Client: What is the target, and where is the site?

Consultant: It is FliS, a flagellar export chaperone from Gammaproteobacteria. The site is a helical surface of leucines mixed with polar and charged residues. All structures and binding effects here are computed, not measured in a laboratory.

Client: The target sequence is: MLIAGAQDRIAEARGAMERQQVARQGELVGKAISIVDNLRVSLDHSKGGELAGNLGDLYDYMQRRLVEANATSDPAILAEVHGLLGTVREGWEAIPAEFRHSAT

The starting nanobody is: QVQLVESGGGSVQAGGSLRLSCAASGNTSSLRIMGWFRQGPGKEREGVASIMVIFGPAYYTDSVKGRFTISQDNAKNTIYLQMNSLKPEDTAMYFCAGARRFGYGAVDESDYDYWGRGTQVTVSS

Here is the predicted structure of the unmutated complex.
């Protein structure tokens, strides 16, 4: 699932960061950013209304934070985004089914 | 476009509790973060706590962690601040604030677009 995949890339990026593997860190953060962008563009705004707008803005925020985490090598920012993705993942089943395109 | 109305302020002895409420009205669907700020006598206004609308992660300044809890009732467009174990240094005007964009934590008042009038909390020793 895309959310879990983004979380896995972030966890791997944190490991690379701890080992000072800057090139691998950047590659893994870039993959996480790409996955979050796929989540954002997959939103069905015509069916999701205000919730889709809110969630889209949250995905944009996550991408900005991931860029900052890589630029500063700050693992706390990675933990923040990992936690936000977890919150979205836990709430996913409460979202109306017609705009949960990647839920299955 | 968004109005924020605080309630629940007052005077209490040290060690006591108060619960603040902030009801939002108007274009509330535009809100992404709601939070509480405070300004003590002779001090700059500081962030206290914030919460991401709908999703729920909350952030707290260190001086209130473990004593204050922010919560939300999305159906009522209302946030709360439960303040326990109050200390004289918690004495301040408490402001509700709302932001149209996500920002990190409760710390940067420049990220907030809408402000309430404030409610006074006084904690006597």
């Amino acid at each position: 699932m895309l959310i879990a995949g983004a979380q896995d890339r972030i966890a791997e990026a944190r490991g690379a960061m701890e080992r000072q593997q800057v090139a691998r860190q950047g590659e893994l953060v870039g993959k996480a950013i790409s996955i979050v962008d796929n989540l954002r563009v997959s939103l069905d705004h015509s069916k999701g209304g205000e919730l889709a707008g809110n969630l889209g803005d949250l995905y944009d925020y996550m991408q900005r934070r991931l860029v900052e985490a890589n630029a500063t090598s700050d693992p706390a920012i990675l933990a923040e985004v990992h936690g936000l993705l977890g919150t979205v993942r836990e709430g996913w089943e409460a979202i109306p089914a017609e705009f949960r395109h990647s839920a299955t | 476009q968004v109005q924020l109305v605080e309630s629940g302020g007052g005077s209490v002895q040290a060690g006591g509790s108060l619960r603040l409420s902030c009801a939002a009205s108007g274009n509330t669907s535009s809100l992404r973060i709601m939070g509480w700020f405070r300004q003590g006598p002779g001090k700059e206004r500081e962030g206290v706590a914030s919460i991401m609308v709908i999703f729920g992660p909350a952030y707290y300044t260190d001086s209130v962690k473990g004593r204050f809890t922010i919560s939300q009732d999305n159906a009522k467009n209302t946030i709360y601040l439960q303040m326990n174990s109050l200390k004289p240094e918690d004495t301040a005007m408490y402001f509700c604030a709302g932001a149209r964009r996500f920002g990190y934590g409760a710390v940067d008042e420049s990220d907030y677009d809408y402000w309430g009038r404030g409610t006074q909390v006084t904690v006597s020793s």

Consultant: Numbering runs sequentially along each chain, without an antibody scheme. Each mutant is compared with the reference, the best design so far.

Client: In the binder's CDR3, Tyr104 rests against target Arg65 and Glu80. Would p.Tyr104Pro make the binder better?

Consultant: Probably, yes, by prediction, so this becomes the reference. Proline keeps Arg65 and loses Glu80, while binder Phe55 gains target Leu51. Proline may stiffen the loop, though the contacts don't settle the cause.

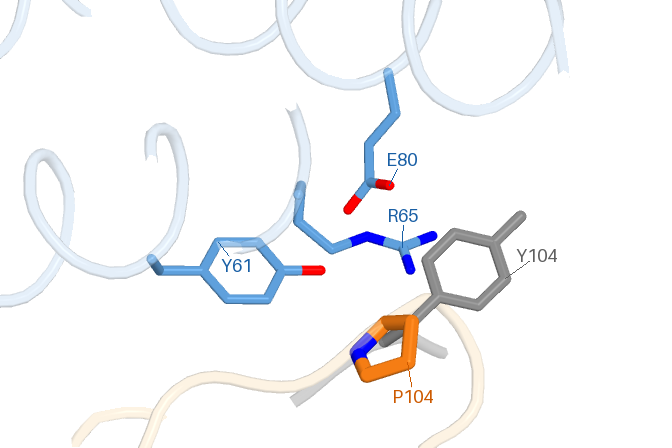
p.Tyr104Pro near target Tyr61, Arg65 and Glu80, with the old side chain gray, the new one orange and target residues blue. Dashes in these pictures mark polar contacts in a single prediction; the text goes by what most predictions agree on, which may be fewer bonds.

Client: Binder Phe102, in CDR3, lies against target Asp57, Leu58 and Tyr61. Does p.Phe102Leu compromise binding?

Consultant: Yes, severely, in the prediction. Leucine keeps Leu58 and Tyr61 but misses Asp57, and binder Pro57 loses target Thr87. A flat ring probably covers this patch better than a branched chain.

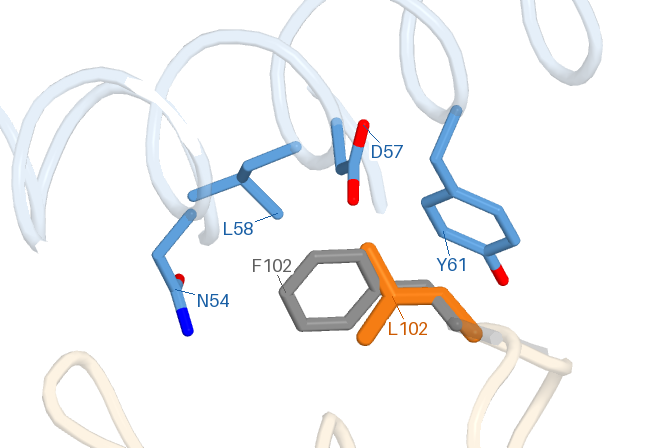
p.Phe102Leu beside target Asp57, Leu58 and Tyr61.

Client: Next door, binder Gly103 hydrogen-bonds through its backbone to target Tyr61. How does p.Gly103Arg affect recognition?

Consultant: Predicted recognition is essentially the same, so the reference stays. The hydrogen bond goes, and arginine only grazes Tyr61, suggesting room for a side chain but little for it to grip.

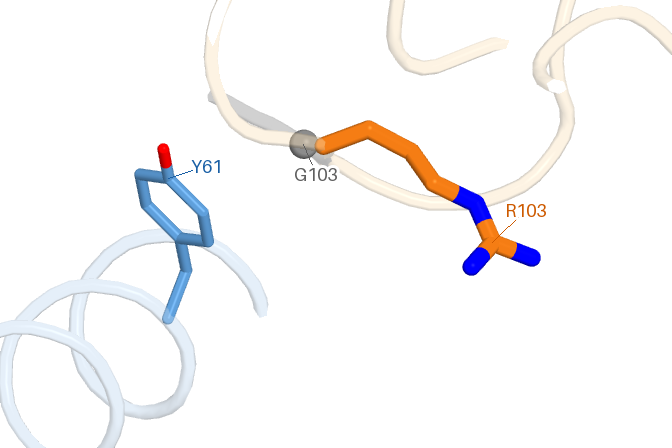
p.Gly103Arg beside target Tyr61.

Client: Binder Phe55, in CDR2, contacts target Leu51, Asn54, Leu55 and Leu58, and Gly103 has its bond to Tyr61. With p.Phe55Tyr and p.Gly103Phe together, is binding tightened or loosened?

Consultant: Tightened, by the look of the model, and both carry forward. Tyr55 trades Leu51 for Thr87 and hydrogen-bonds to Asn54 and the Leu55 backbone. Phe103 hardly reaches Tyr61. Binder Ser29 gains a hydrogen bond to target Glu50, and binder Phe102 a backbone one to target Arg64, while binder Ile54 and Pro57 each lose a contact. The new hydroxyl may help, but neither mutation can be credited alone.

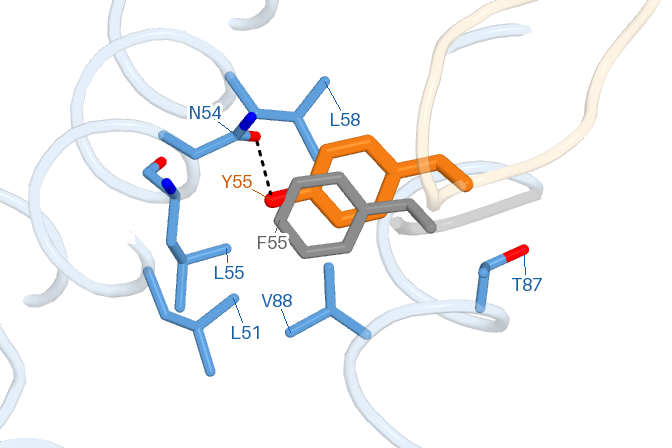
p.Phe55Tyr among target Leu51, Asn54, Leu55, Leu58 and Thr87.

Client: Binder Tyr55 now sits against target Asn54, Leu55, Leu58 and Thr87. Does p.Tyr55Trp confer improved recognition?

Consultant: Yes, predicted recognition improves, giving a new reference. Tryptophan contacts Leu51, Leu55, Leu58 and Val88 and still hydrogen-bonds to Asn54. Its larger ring likely fills this hydrophobic patch better while offering a polar NH.

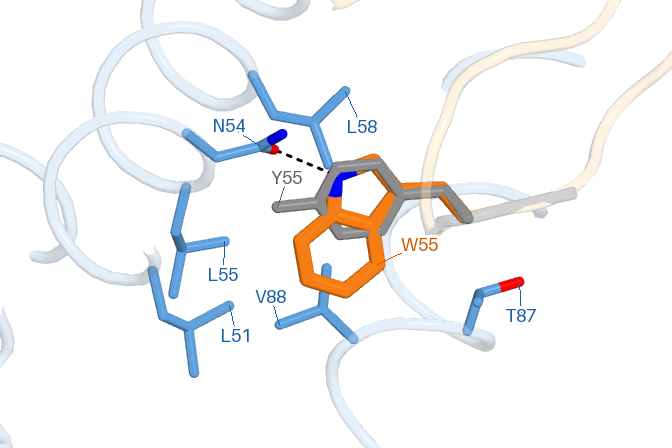
p.Tyr55Trp among target Leu51, Asn54, Leu55, Leu58 and Val88.

Client: In CDR1, binder Arg32 lies against target Asn54 and Asp57, forming a salt bridge with the latter. Would p.Arg32Leu make the binder better?

Consultant: Probably not; it looks far worse, with no reliable binding pose predicted. Leucine cannot pair with the aspartate's charge, which may explain the loss.

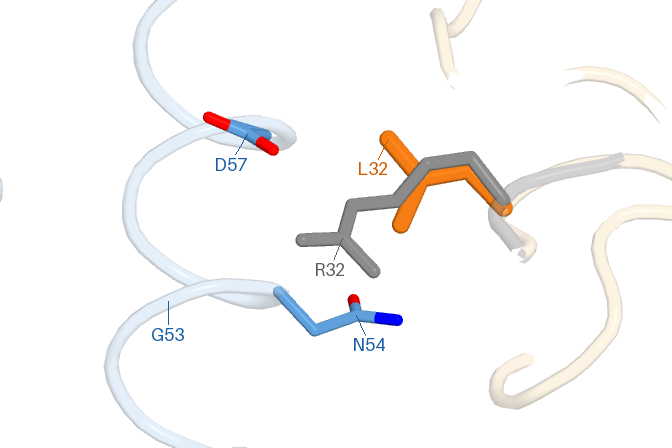
p.Arg32Leu overlaid on the reference pose, near target Asn54 and Asp57.

Client: Binder Pro57, in CDR2, touches target Leu84. Does p.Pro57Ser compromise binding?

Consultant: Yes, heavily, by prediction, and the binder's placement becomes uncertain. Serine is polar and more flexible, so it may sacrifice both the hydrophobic contact and the loop's shape.

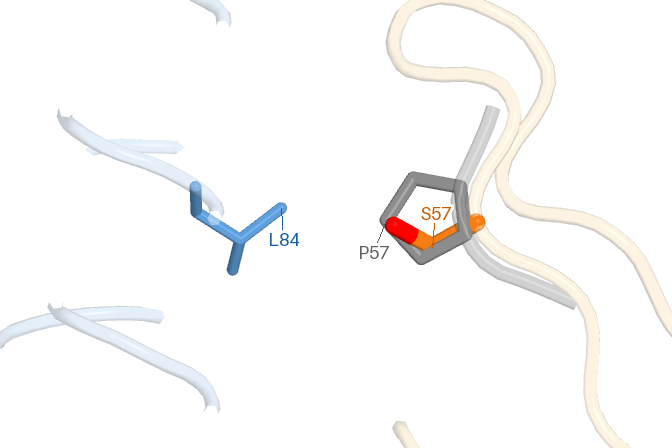
p.Pro57Ser overlaid on the reference pose, near target Leu84.

Client: Binder Phe102 covers target Asp57, Leu58 and Tyr61, with its backbone bonded to Arg64. Could you help me understand the effect of p.Phe102Arg?

Consultant: Predicted recognition suffers greatly, and no convincing pose emerges. Although Asp57 is close, a charged group probably suits the Leu58 and Tyr61 surface poorly.

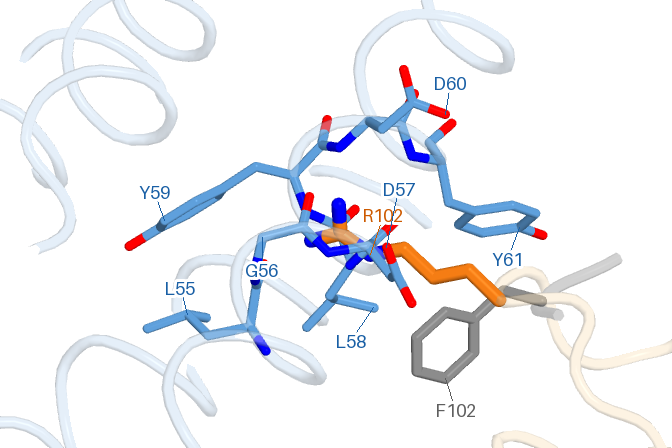
p.Phe102Arg overlaid on the reference pose, near target Asp57, Leu58 and Tyr61.

Client: Back at binder Arg32, the partner of target Asn54 and Asp57, does p.Arg32Ser tighten or loosen binding?

Consultant: It is predicted to loosen it sharply, leaving no dependable pose. Polarity alone seems insufficient, since serine has neither arginine's reach nor its charge.

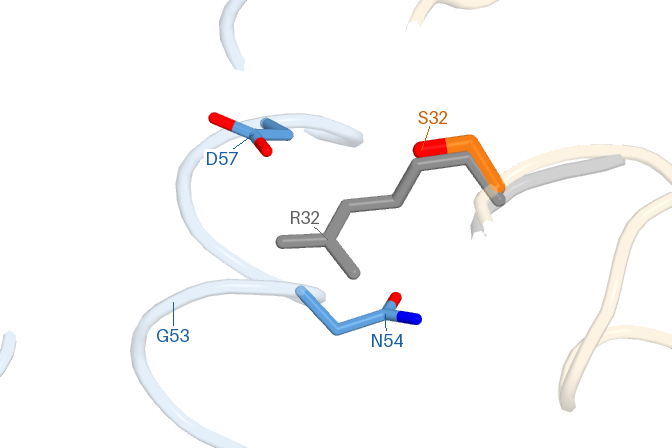
p.Arg32Ser overlaid on the reference pose, near target Asn54 and Asp57.

Client: Binder Trp55 spans target Leu51, Leu55, Leu58 and Val88 and bonds to Asn54. Does p.Trp55Leu confer improved recognition?

Consultant: No, predicted recognition worsens. Leucine reaches Leu58, Thr87 and Val88, but gives up Leu51, Leu55 and the hydrogen bond. Nearby contacts rearrange, with binder Ile54 picking up target Leu51 and the Val53 backbone bonding to target Asn54. Apparently that cannot replace the large ring.

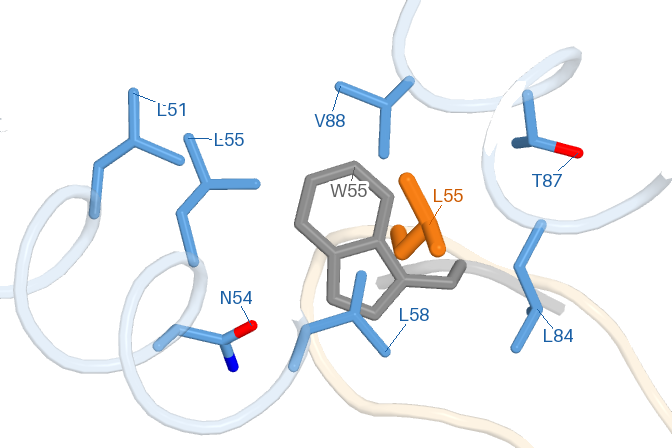
p.Trp55Leu among target Leu51, Asn54, Leu55, Leu58, Thr87 and Val88.

Client: Binder Ser29, in CDR1, hydrogen-bonds to target Glu50, and Phe102 covers Asp57, Leu58 and Tyr61. Would p.Ser29Glu with p.Phe102Thr make the binder better?

Consultant: Probably not; the prediction is much worse, without a trustworthy pose. Glutamate could repel Glu50, and threonine lacks the ring's breadth, but their effects cannot be separated.

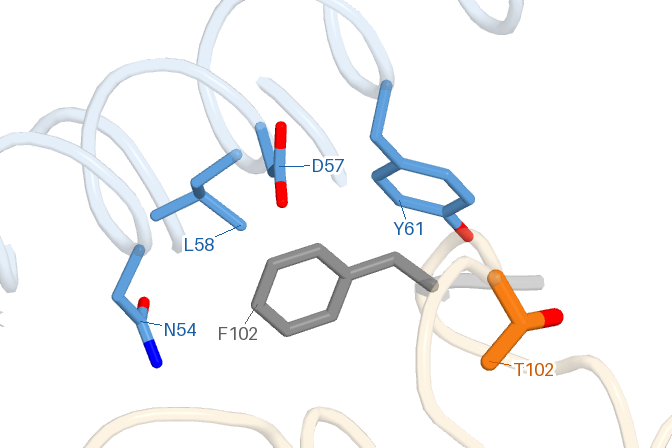
p.Phe102Thr overlaid on the reference pose, near target Asp57, Leu58 and Tyr61.

Client: Returning to binder Pro57, against target Leu84, does p.Pro57Phe compromise binding?

Consultant: Yes, drastically, in the model, which cannot place the binder with confidence. As both a small polar and a large hydrophobic replacement fare badly, proline's compact shape or backbone constraint probably matters.

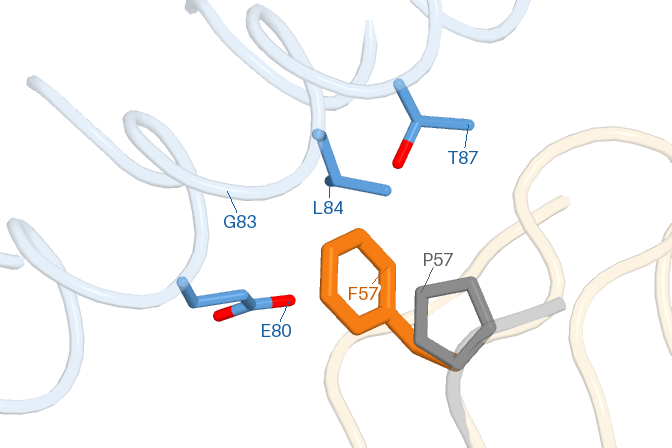
p.Pro57Phe overlaid on the reference pose, near target Glu80, Leu84 and Thr87.

Client: Binder Pro104 rests on target Arg65. What does the reversion p.Pro104Tyr do to recognition?

Consultant: Predicted recognition is about unchanged, and proline stays. Tyrosine also touches Arg65, without regaining Glu80, and binder Phe102 picks up target Asn54. Proline's earlier advantage seems to depend on the surrounding sequence.

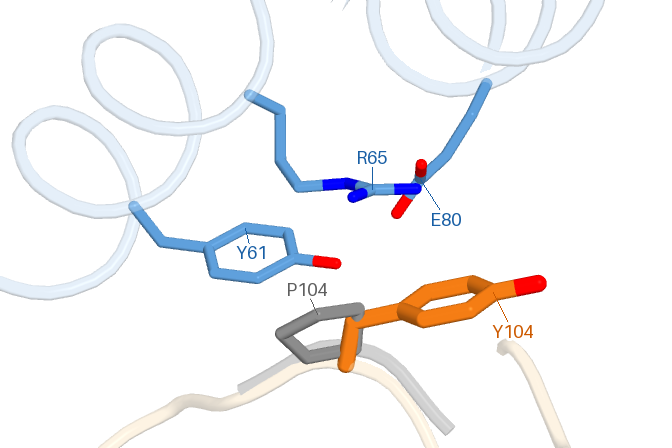
p.Pro104Tyr near target Tyr61, Arg65 and Glu80.

Client: With p.Arg32Pro, at the binder residue that meets target Asn54 and Asp57, is binding tightened or loosened?

Consultant: Greatly loosened, by prediction, with no credible pose. Proline might distort CDR1, but the lost salt bridge is the explanation it shares with leucine and serine.

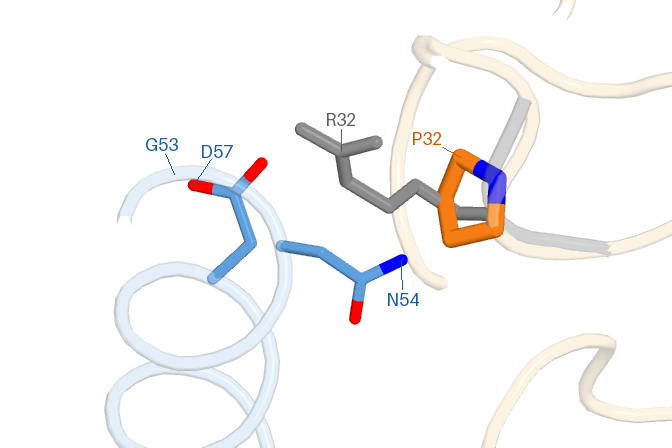
p.Arg32Pro overlaid on the reference pose, near target Asn54 and Asp57.

Client: Binder Tyr59, in CDR2, has no stable target contact, while Phe102 meets Asp57, Leu58, Tyr61 and Arg64. Does p.Tyr59Trp with p.Phe102Met confer improved recognition?

Consultant: No, predicted recognition worsens greatly. Trp59 makes no lasting contact either. Methionine keeps Leu58 and Tyr61 but loses Asp57 and the backbone bond to Arg64. The resemblance to leucine here points to the missing ring, though Trp59 may contribute.

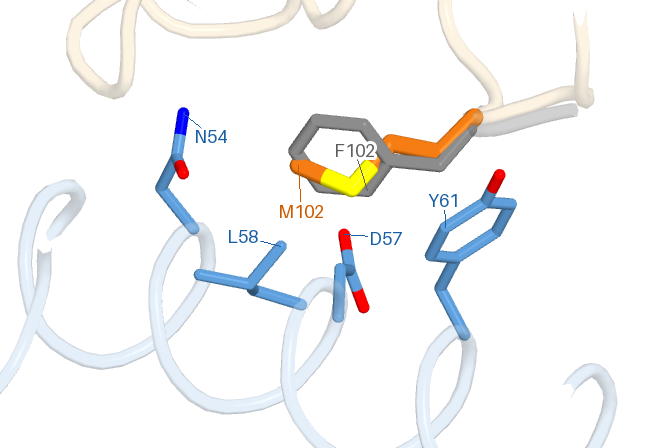
p.Phe102Met beside target Asp57, Leu58 and Tyr61.

Client: Binder Trp55 holds target Leu51, Asn54, Leu55, Leu58 and Val88. Would p.Trp55Thr make the binder better?

Consultant: Probably not; it is predicted to be far worse. Threonine retains only Leu58, and the pose shifts. Binder Arg101 is no longer close to the like-charged target Arg64, but any relief is presumably outweighed by the uncovered hydrophobic patch.

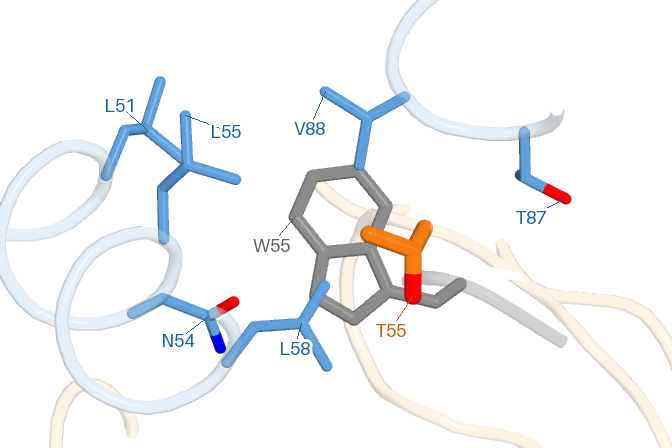
p.Trp55Thr among target Leu51, Asn54, Leu55, Leu58 and Val88.

Client: Which design comes out best overall?

Consultant: The one carrying p.Phe55Trp, p.Gly103Phe and p.Tyr104Pro. It is predicted to bind far better than the start, with a confidently modelled interface.

Its sequence is: QVQLVESGGGSVQAGGSLRLSCAASGNTSSLRIMGWFRQGPGKEREGVASIMVIWGPAYYTDSVKGRFTISQDNAKNTIYLQMNSLKPEDTAMYFCAGARRFFPGAVDESDYDYWGRGTQVTVSS

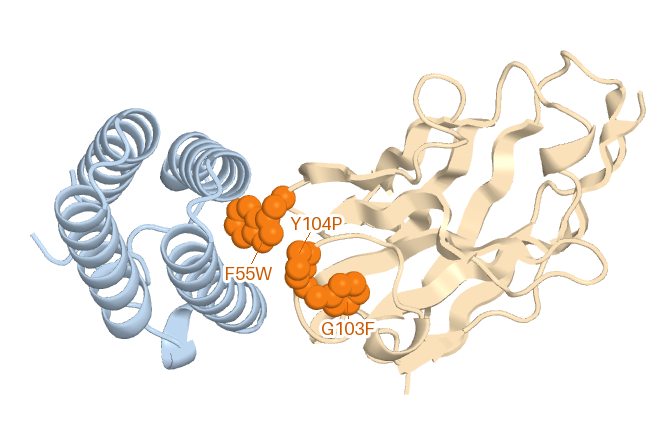
The final complex, with the target pale blue, the binder pale orange and side chains differing from the start as orange spheres.

Client: What does this target want from a binder?

Consultant: The predictions favor four main binder positions. Position 55 wants a large aromatic with a hydrogen-bond donor, best tryptophan, covering target Leu51, Leu55, Leu58 and Val88 and bonding to Asn54. Position 102 wants phenylalanine over target Leu58 and Tyr61. Position 32 wants arginine, paired with target Asp57, and position 57 wants proline against target Leu84. Positions 103 and 104 appear more tolerant.

The predictions argue against shrinking the side chain at 55, replacing the ring at 102 with an aliphatic or charged group, removing the positive charge at 32, or exchanging Pro57. An acidic residue facing target Glu50 also looks risky, though that mutation never appears alone.